# A minibinder against a Terrabacteria thiol peroxidase

Target, thiol peroxidase from the Terrabacteria group: MSERTVAFRDTQLRVLGDALQPGDKAPEVELATGFLTKSKLLADTAGKIRLVSVVPSIDTSVCDAQTRRMNQEAANLGERVVVVTVSVDLPMAQKRWCGAAGVEHVLMLSDYLNLDFGKAYGTAVPDLGAEQRSIFVIDADDVIRYVEYVPGIGQHPNYDAALAAVRALL

Starting binder: SEIIEMLIMMIMEMMEMMEIVIRYIRYLENRLEEEEEEDDGDDEEIKKILDKLSRALIKAFRLRRKLAKVIKKLEKALEEEEEENQ

The two are predicted to dock like this:
Amino acid sequence: MSERTVAFRDTQLRVLGDALQPGDKAPEVELATGFLTKSKLLADTAGKIRLVSVVPSIDTSVCDAQTRRMNQEAANLGERVVVVTVSVDLPMAQKRWCGAAGVEHVLMLSDYLNLDFGKAYGTAVPDLGAEQRSIFVIDADDVIRYVEYVPGIGQHPNYDAALAAVRALL
Amino acid sequence: SEIIEMLIMMIMEMMEMMEIVIRYIRYLENRLEEEEEEDDGDDEEIKKILDKLSRALIKAFRLRRKLAKVIKKLEKALEEEEEENQ
Repeated sequence: MSERTVAFRDTQLRVLGDALQPGDKAPEVELATGFLTKSKLLADTAGKIRLVSVVPSIDTSVCDAQTRRMNQEAANLGERVVVVTVSVDLPMAQKRWCGAAGVEHVLMLSDYLNLDFGKAYGTAVPDLGAEQRSIFVIDADDVIRYVEYVPGIGQHPNYDAALAAVRALL
Repeated sequence: SEIIEMLIMMIMEMMEMMEIVIRYIRYLENRLEEEEEEDDGDDEEIKKILDKLSRALIKAFRLRRKLAKVIKKLEKALEEEEEENQ
């Protein structure tokens, strides 16, 4: 079994679990939506195509740019698509960021309590207590149709490839 | 209850500390951008900024982890108070 890692500055940090692949059944996880409130990633978005954008922390410049890009794209993808951002930021920090940034089209879900998303989706970086930057496209039948695990914490994902995968399902 | 109020106060104080670290991260990111835009960019200064940025990011993640633990305690305390009021 090869060890999965993500680059952070001059070092490689361990990423837990096996990478998901297109064709896999997407795991169900419960994520925080607010202080002491929670939502199920799949059940609460049933019937939708989910473009899931995973960032280590919304408060850094690359994560900010990724989320703003996803918000812009969400306005143009139509009602069949829900755009989700997952991070380990507290829900209050996510709401504060959305208010300041004018972001209204992205569903913000927090994995801050137990890294349950990170463990199930193979994004957990235990040395940081955060997730590896990644993108998942999950179709209306809860099947993964696209996945990218970004090899460096500071690298941008391939936005065009992810969006092409979403549009192929429309 | 006094326990719930104490936990809320702890969370607020830790969130204030987090905002200070995040502001510092933003400052370092701006400094890095400025150094990288110079034609004769100072490689030693860029390395110093990157080292500081890495440490600040780790501190922010550690604070978040500590906050998550306190919030779990608050969630449990709220559940116990609800049971006592039944």

All structures here are computed, so every effect on binding is a prediction rather than a measurement.

## Helix 2 and the target's hydrophobic side chains

The first mutant carries R64M and E75M, and its predicted binding outlook is negative. Both positions lie on binder helix 2. In the starting design, R64 rests against target V88 and hydrogen-bonds to the backbone of G129, while E75 touches target L36 and forms a salt bridge with K38. Methionine can reproduce neither polar interaction, but the mutant has no reliable bound structure, and the two mutations cannot be judged separately. The starting sequence remains the working design.

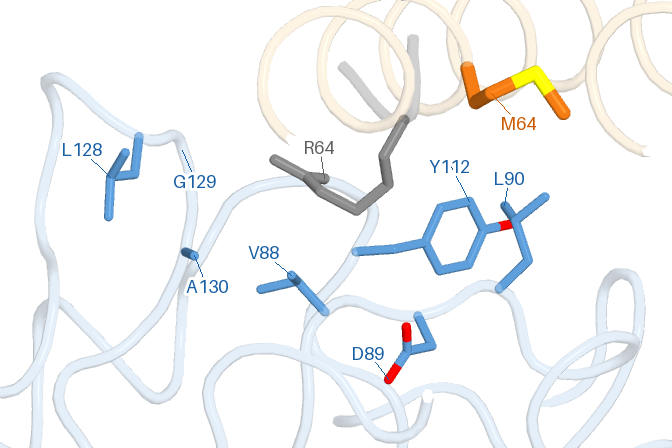
R64M laid onto the earlier design's pose near target V88, Y112 and G129, with the old side chain in gray, the new one in orange and target residues in blue. These views use one predicted model apiece and draw its polar contacts as dashes; the text goes by what most predictions agree on, which may be fewer bonds.

The binder bearing I58Y and A68M is predicted to engage the target less tightly than the working design does. On helix 2, I58 normally sits against target F8, and A68 against target Y112. Both replacements are bulkier, so crowding at either site is plausible, though the mutant's placement is too uncertain to show it. Neither is kept.

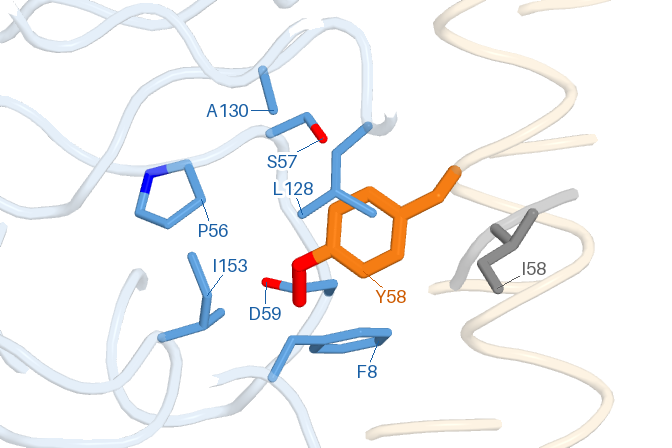
I58Y with target F8, P56 and L128.

Variant L74G gives a predicted loss of affinity. L74, toward the end of helix 2, lies against the ring of target F35, and without it the model finds no dependable binding position. Glycine removes that hydrophobic surface and also tends to loosen helices, so either effect could contribute. Leucine stays.

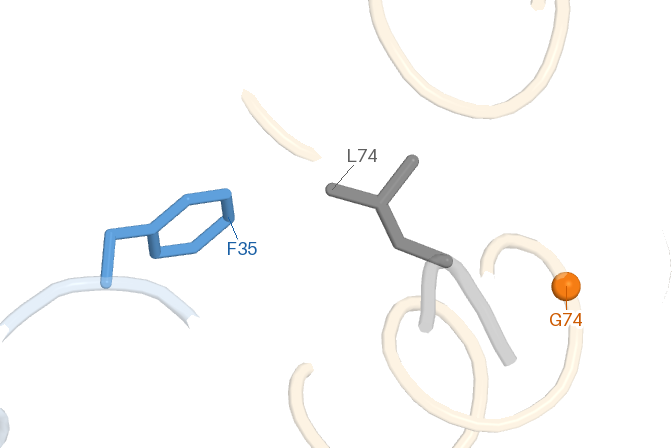
L74G laid onto the earlier design's pose beside target F35.

## The acidic patch and the F35 loop

Our model estimates that G41P and A60K together boost binding. Position 41, in the loop between the binder's helices, makes no lasting target contact as either residue. A60 on helix 2 makes none either, but K60 reaches the target, hydrogen-bonding to S57 and forming salt bridges with D59 and D89. Elsewhere, binder R64 gains contact with target Y112, and binder E29 loses its hydrogen bond to the backbone of target S61.

A long, positive side chain suits this acidic patch, which makes lysine an appealing explanation. Proline might also help by stiffening the loop, however, and this mutant cannot divide the credit. Both mutations enter the working design.

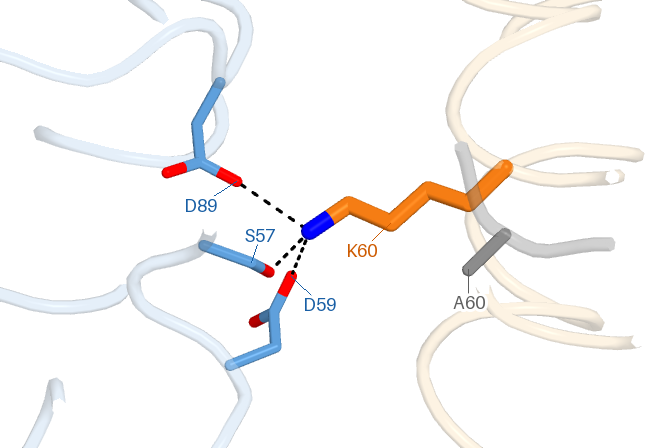
A60K with target S57, D59 and D89.

In the E75H variant, the modeled interaction with the target is strengthened. Near the end of helix 2, histidine gives up the glutamate's salt bridge with target K38. It keeps the contact with L36, adds one with L113, and hydrogen-bonds to the backbone of F35. Binder E29 also settles against target S61, and binder R65 bonds to the backbone of target L128. A ring that can both cover leucines and form a hydrogen bond seems to suit this site better than an acid does. H75 is carried forward.

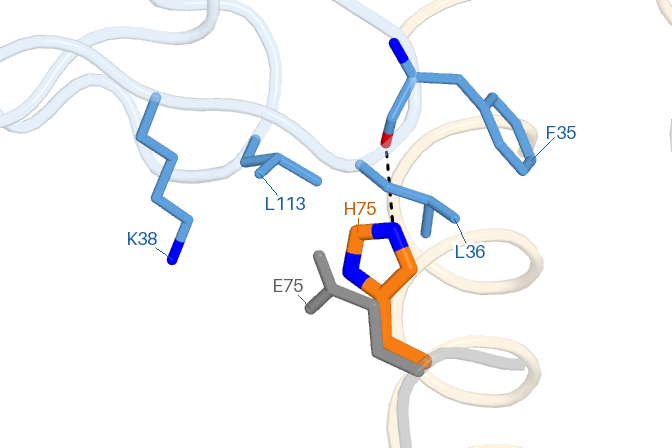
E75H with target F35, L36, K38 and L113.

For K60P, the predicted binding outlook is strongly negative. Proline cannot replace the lysine's bonds to target S57, D59 and D89, and no trustworthy complex emerges. It also lacks the backbone NH needed in the middle of helix 2, so the large drop may reflect a distorted helix as well as the lost charge. The working design keeps K60.

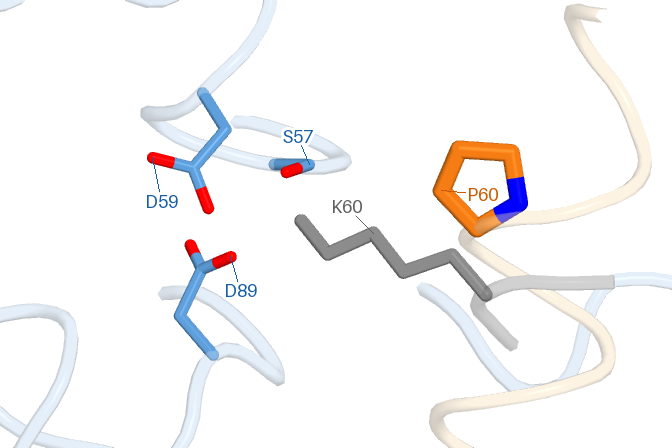
K60P with target S57, D59 and D89.

## The central contacts and the F8 and R9 flank

The binder bearing D51S and L67M, both on helix 2, is expected to hold the target less tightly than the working design does. D51 forms a salt bridge with target R9, whereas the short, neutral serine makes no stable contact. M67 touches target L90 just as leucine does. Binder I25 also loses contact with target D59, and binder L57 with target T60. The missing salt bridge is a plausible cause, but an effect of methionine cannot be excluded. Both mutations are dropped.

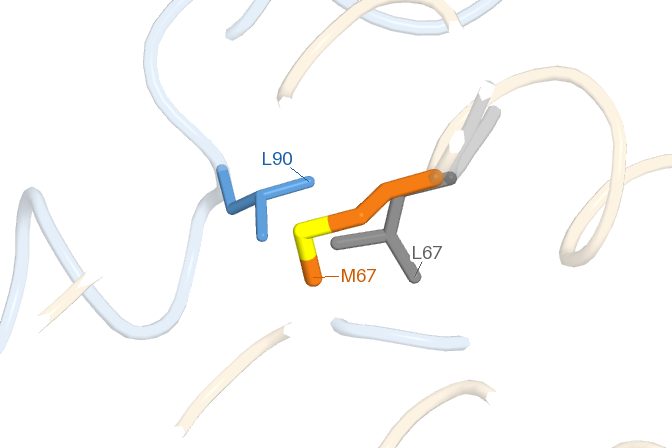
L67M with target L90.

Variant R64I brings a predicted gain in affinity. In the middle of helix 2, arginine lies against target V88 and Y112 and hydrogen-bonds to the backbones of Y112 and G129. Isoleucine retains only the V88 contact, and binder L67 loses touch with target L90. The neighboring binder R65, however, leaves the backbone of target L128, bonds to the backbones of Y112 and L113, and rests against L115.

A compact hydrophobic residue may fit well against V88 while leaving R65 room to take over the polar role. Arginine is evidently dispensable at 64, so its removal alone does not explain the earlier R64M and E75M result. I64 joins the working design.

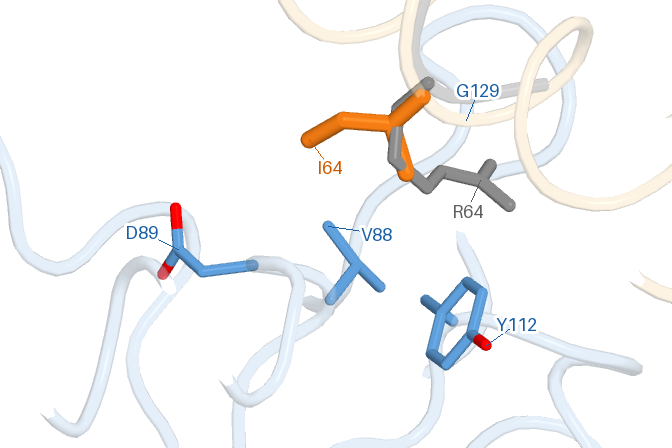
R64I with target V88, Y112 and G129.

Our model estimates that E29A and A68E together sharply diminish binding. In the working design, E29 on helix 1 touches target T60 and S61 and hydrogen-bonds to S61, while A68 on helix 2 nestles against target Y112 and L113. The mutant cannot be placed on the target with any certainty. Alanine cannot make the side-chain hydrogen bond, and glutamate would bring bulk and charge into a close hydrophobic contact. Either could matter, and neither is retained.

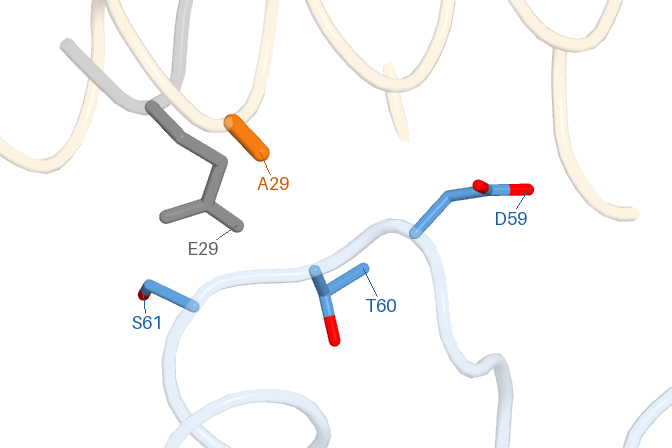
E29A with target D59, T60 and S61.

In the I58M variant, the predicted interaction with the target is greatly weakened. This helix 2 side chain leaves target F8 and lies against L128 instead. New contacts appear, with binder M18 and I64 reaching target L90 and binder F61 reaching target G129. Meanwhile, binder E29, S54 and F61 lose their packing against target S61, R9 and P56, respectively. The branched isoleucine may seat the helix against F8 in a way that flexible methionine does not, and the new contacts apparently fail to compensate. I58 stays.

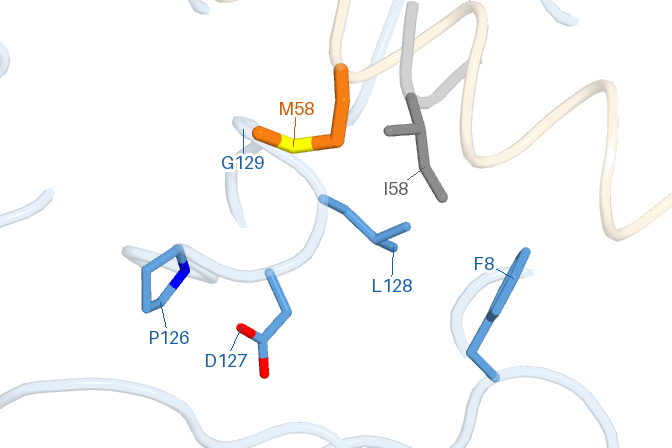
I58M with target F8, L128 and G129.

## The flanks of both helices

For I71V, the predicted binding outlook is neutral. I71 on helix 2 touches target F35 and Y112, and the shorter valine keeps F35 while trading Y112 for L113. Binder I64 picks up target Y112 and binder L67 regains target L90, while binder K72 stops packing against target L113. Nearby side chains seem able to redistribute these hydrophobic contacts. The working design is unchanged.

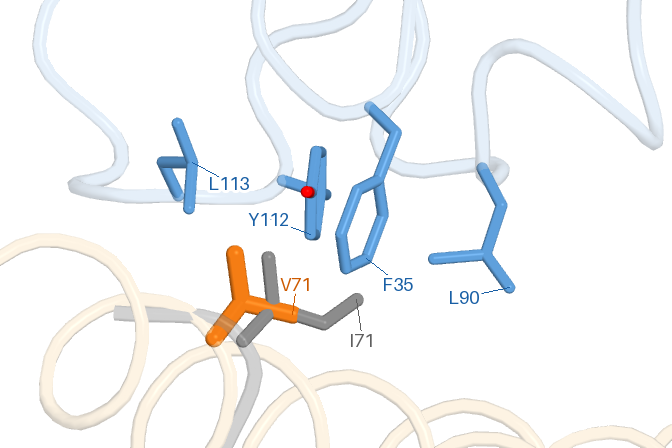
I71V with target F35, Y112 and L113.

The binder bearing E37D and L50K is predicted to engage the target about as tightly as the working design does. Position 37 on helix 1 has no persistent contact with either acid. L50, early in helix 2, leans on target R9, which lysine only grazes. That contact appears to contribute little, and the pair is not adopted.

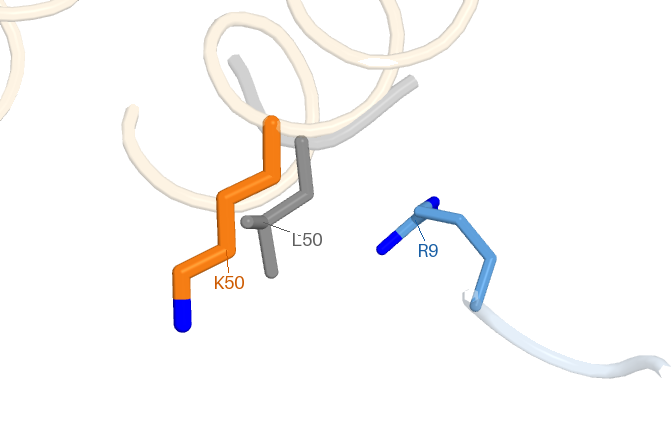
L50K with target R9.

Variant M15I leaves predicted affinity about level. M15 on helix 1 spans target L90 and M92, whereas isoleucine reaches only M92. Binder L67 takes up contact with target L90, perhaps compensating, and binder L74 loses contact with target F35. That this loss is tolerated suggests that L74G may have affected the helix as well as the contact. M15 is retained.

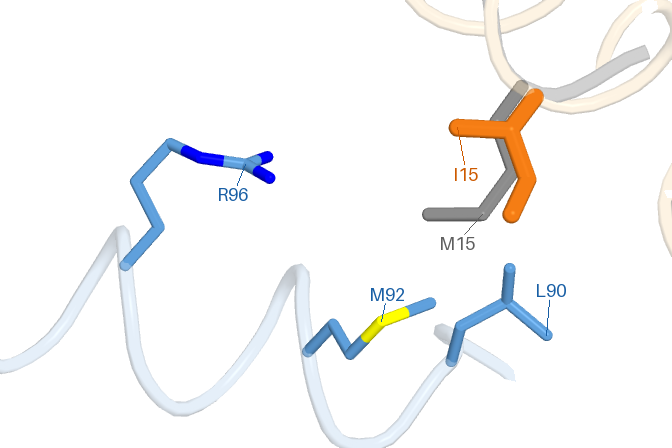
M15I with target L90, M92 and R96.

Our model estimates that R26K with L50K leaves binding essentially unchanged. R26 on helix 1 forms a salt bridge with target D59, which the lysine hardly reaches, and K50 holds no regular contact with target R9. Binder K60 may already supply enough positive charge near D59. Neither mutation is carried forward.

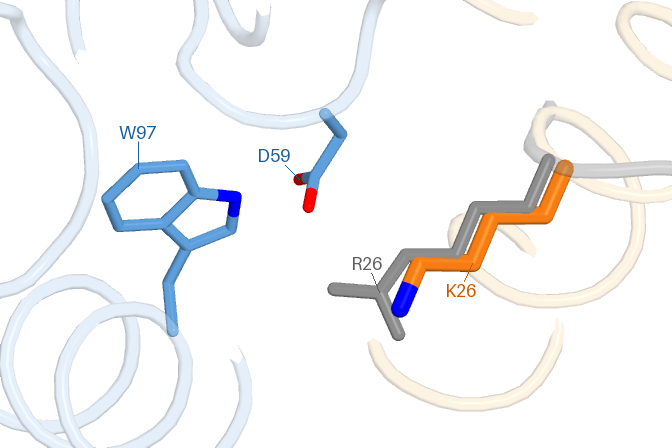
R26K with target D59 and W97.

## The polar side chains of helix 1

In the E36K variant, the modeled interaction is preserved. Neither glutamate nor lysine makes sustained contact with the target from this part of helix 1, which probably explains why reversing the charge has so little effect. E36 stays.

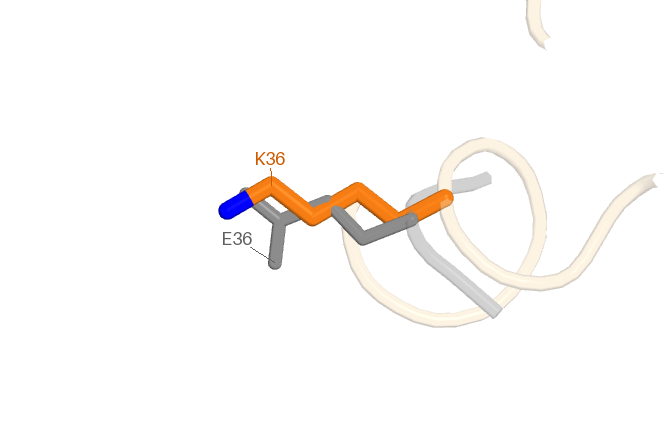
E36K, with no target residue close enough to be drawn.

For E29N, the predicted binding outlook is neutral. Asparagine gives up the glutamate's contacts with target T60 and S61, including the hydrogen bond, and bonds to the backbone of D59 instead. This target loop seems to accept different polar partners and does not require a negative charge here. That shifts suspicion toward A68E in the earlier double mutant, without proving it responsible. E29 is retained.

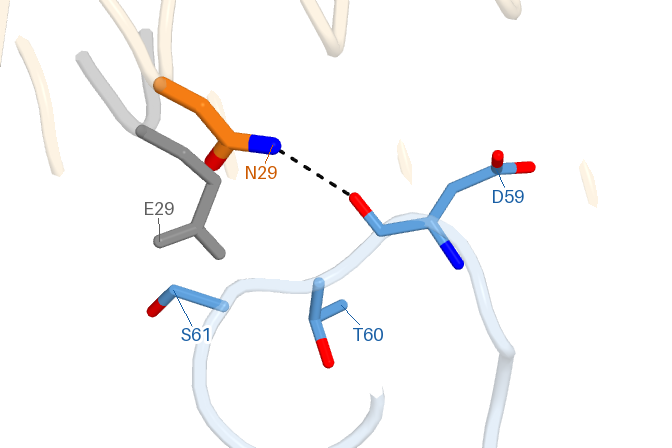
E29N with target D59, T60 and S61.

The binder bearing E19D is expected to bind about as tightly as the working design. Although shorter, aspartate on helix 1 preserves the salt bridge with target R96, probably because the long arginine can adjust. E19 remains.

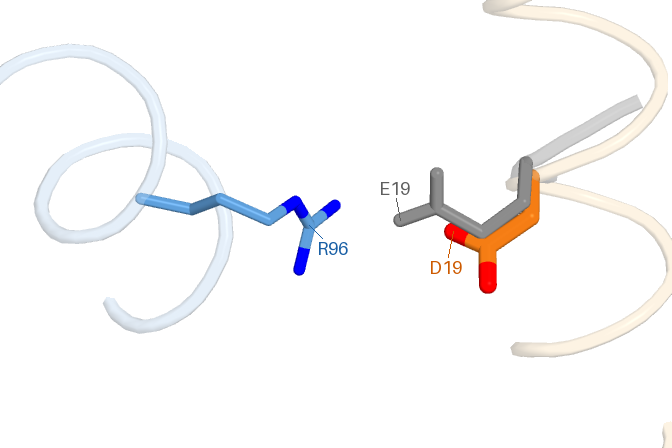
E19D with target R96.

## The whole interface

The best design carries G41P, A60K, R64I and E75H. It is predicted to bind far better than the starting design, and its interface is modeled with confidence.

Final binder: SEIIEMLIMMIMEMMEMMEIVIRYIRYLENRLEEEEEEDDPDDEEIKKILDKLSRALIKKFRLIRKLAKVIKKLHKALEEEEEENQ

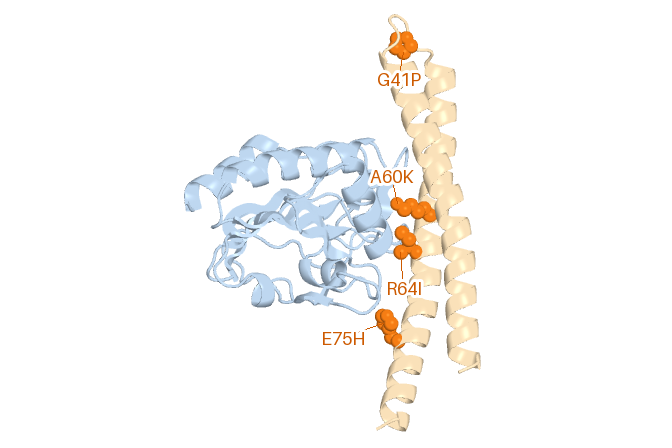
The final complex, with the target in pale blue, the binder in pale orange and side chains that differ from the start as orange spheres.

The predictions favor a binder whose helix 2 lays closely fitting hydrophobic side chains along the target's surface. These include isoleucine at 58 against target F8, phenylalanine at 61 among P56, S57, V88, L128 and A130, and isoleucine at 64 against V88. Further along, they favor a small residue at 68 beside target Y112 and L113, isoleucine or valine at 71 and leucine at 74 near F35, and histidine at 75 against L36 and L113.

The favored polar contacts are lysine at 60 facing target S57, D59 and D89, and an acid at 51 facing R9, although neither residue's contribution is cleanly isolated. Binder R65 and K72 bond to the target backbone around Y112 and L113. Helix 1 is more forgiving, accepting methionine or isoleucine at 15 near target M92, either acid at 19 near R96, and glutamate or asparagine at 29. Binder positions 26, 36, 37 and 50 also tolerate the changes tried.

The predictions argue against methionine at 58, proline at 60 and glycine at 74. Less certainly, because these mutations come in pairs, they also discourage tyrosine at 58 and a large or charged side chain at 68.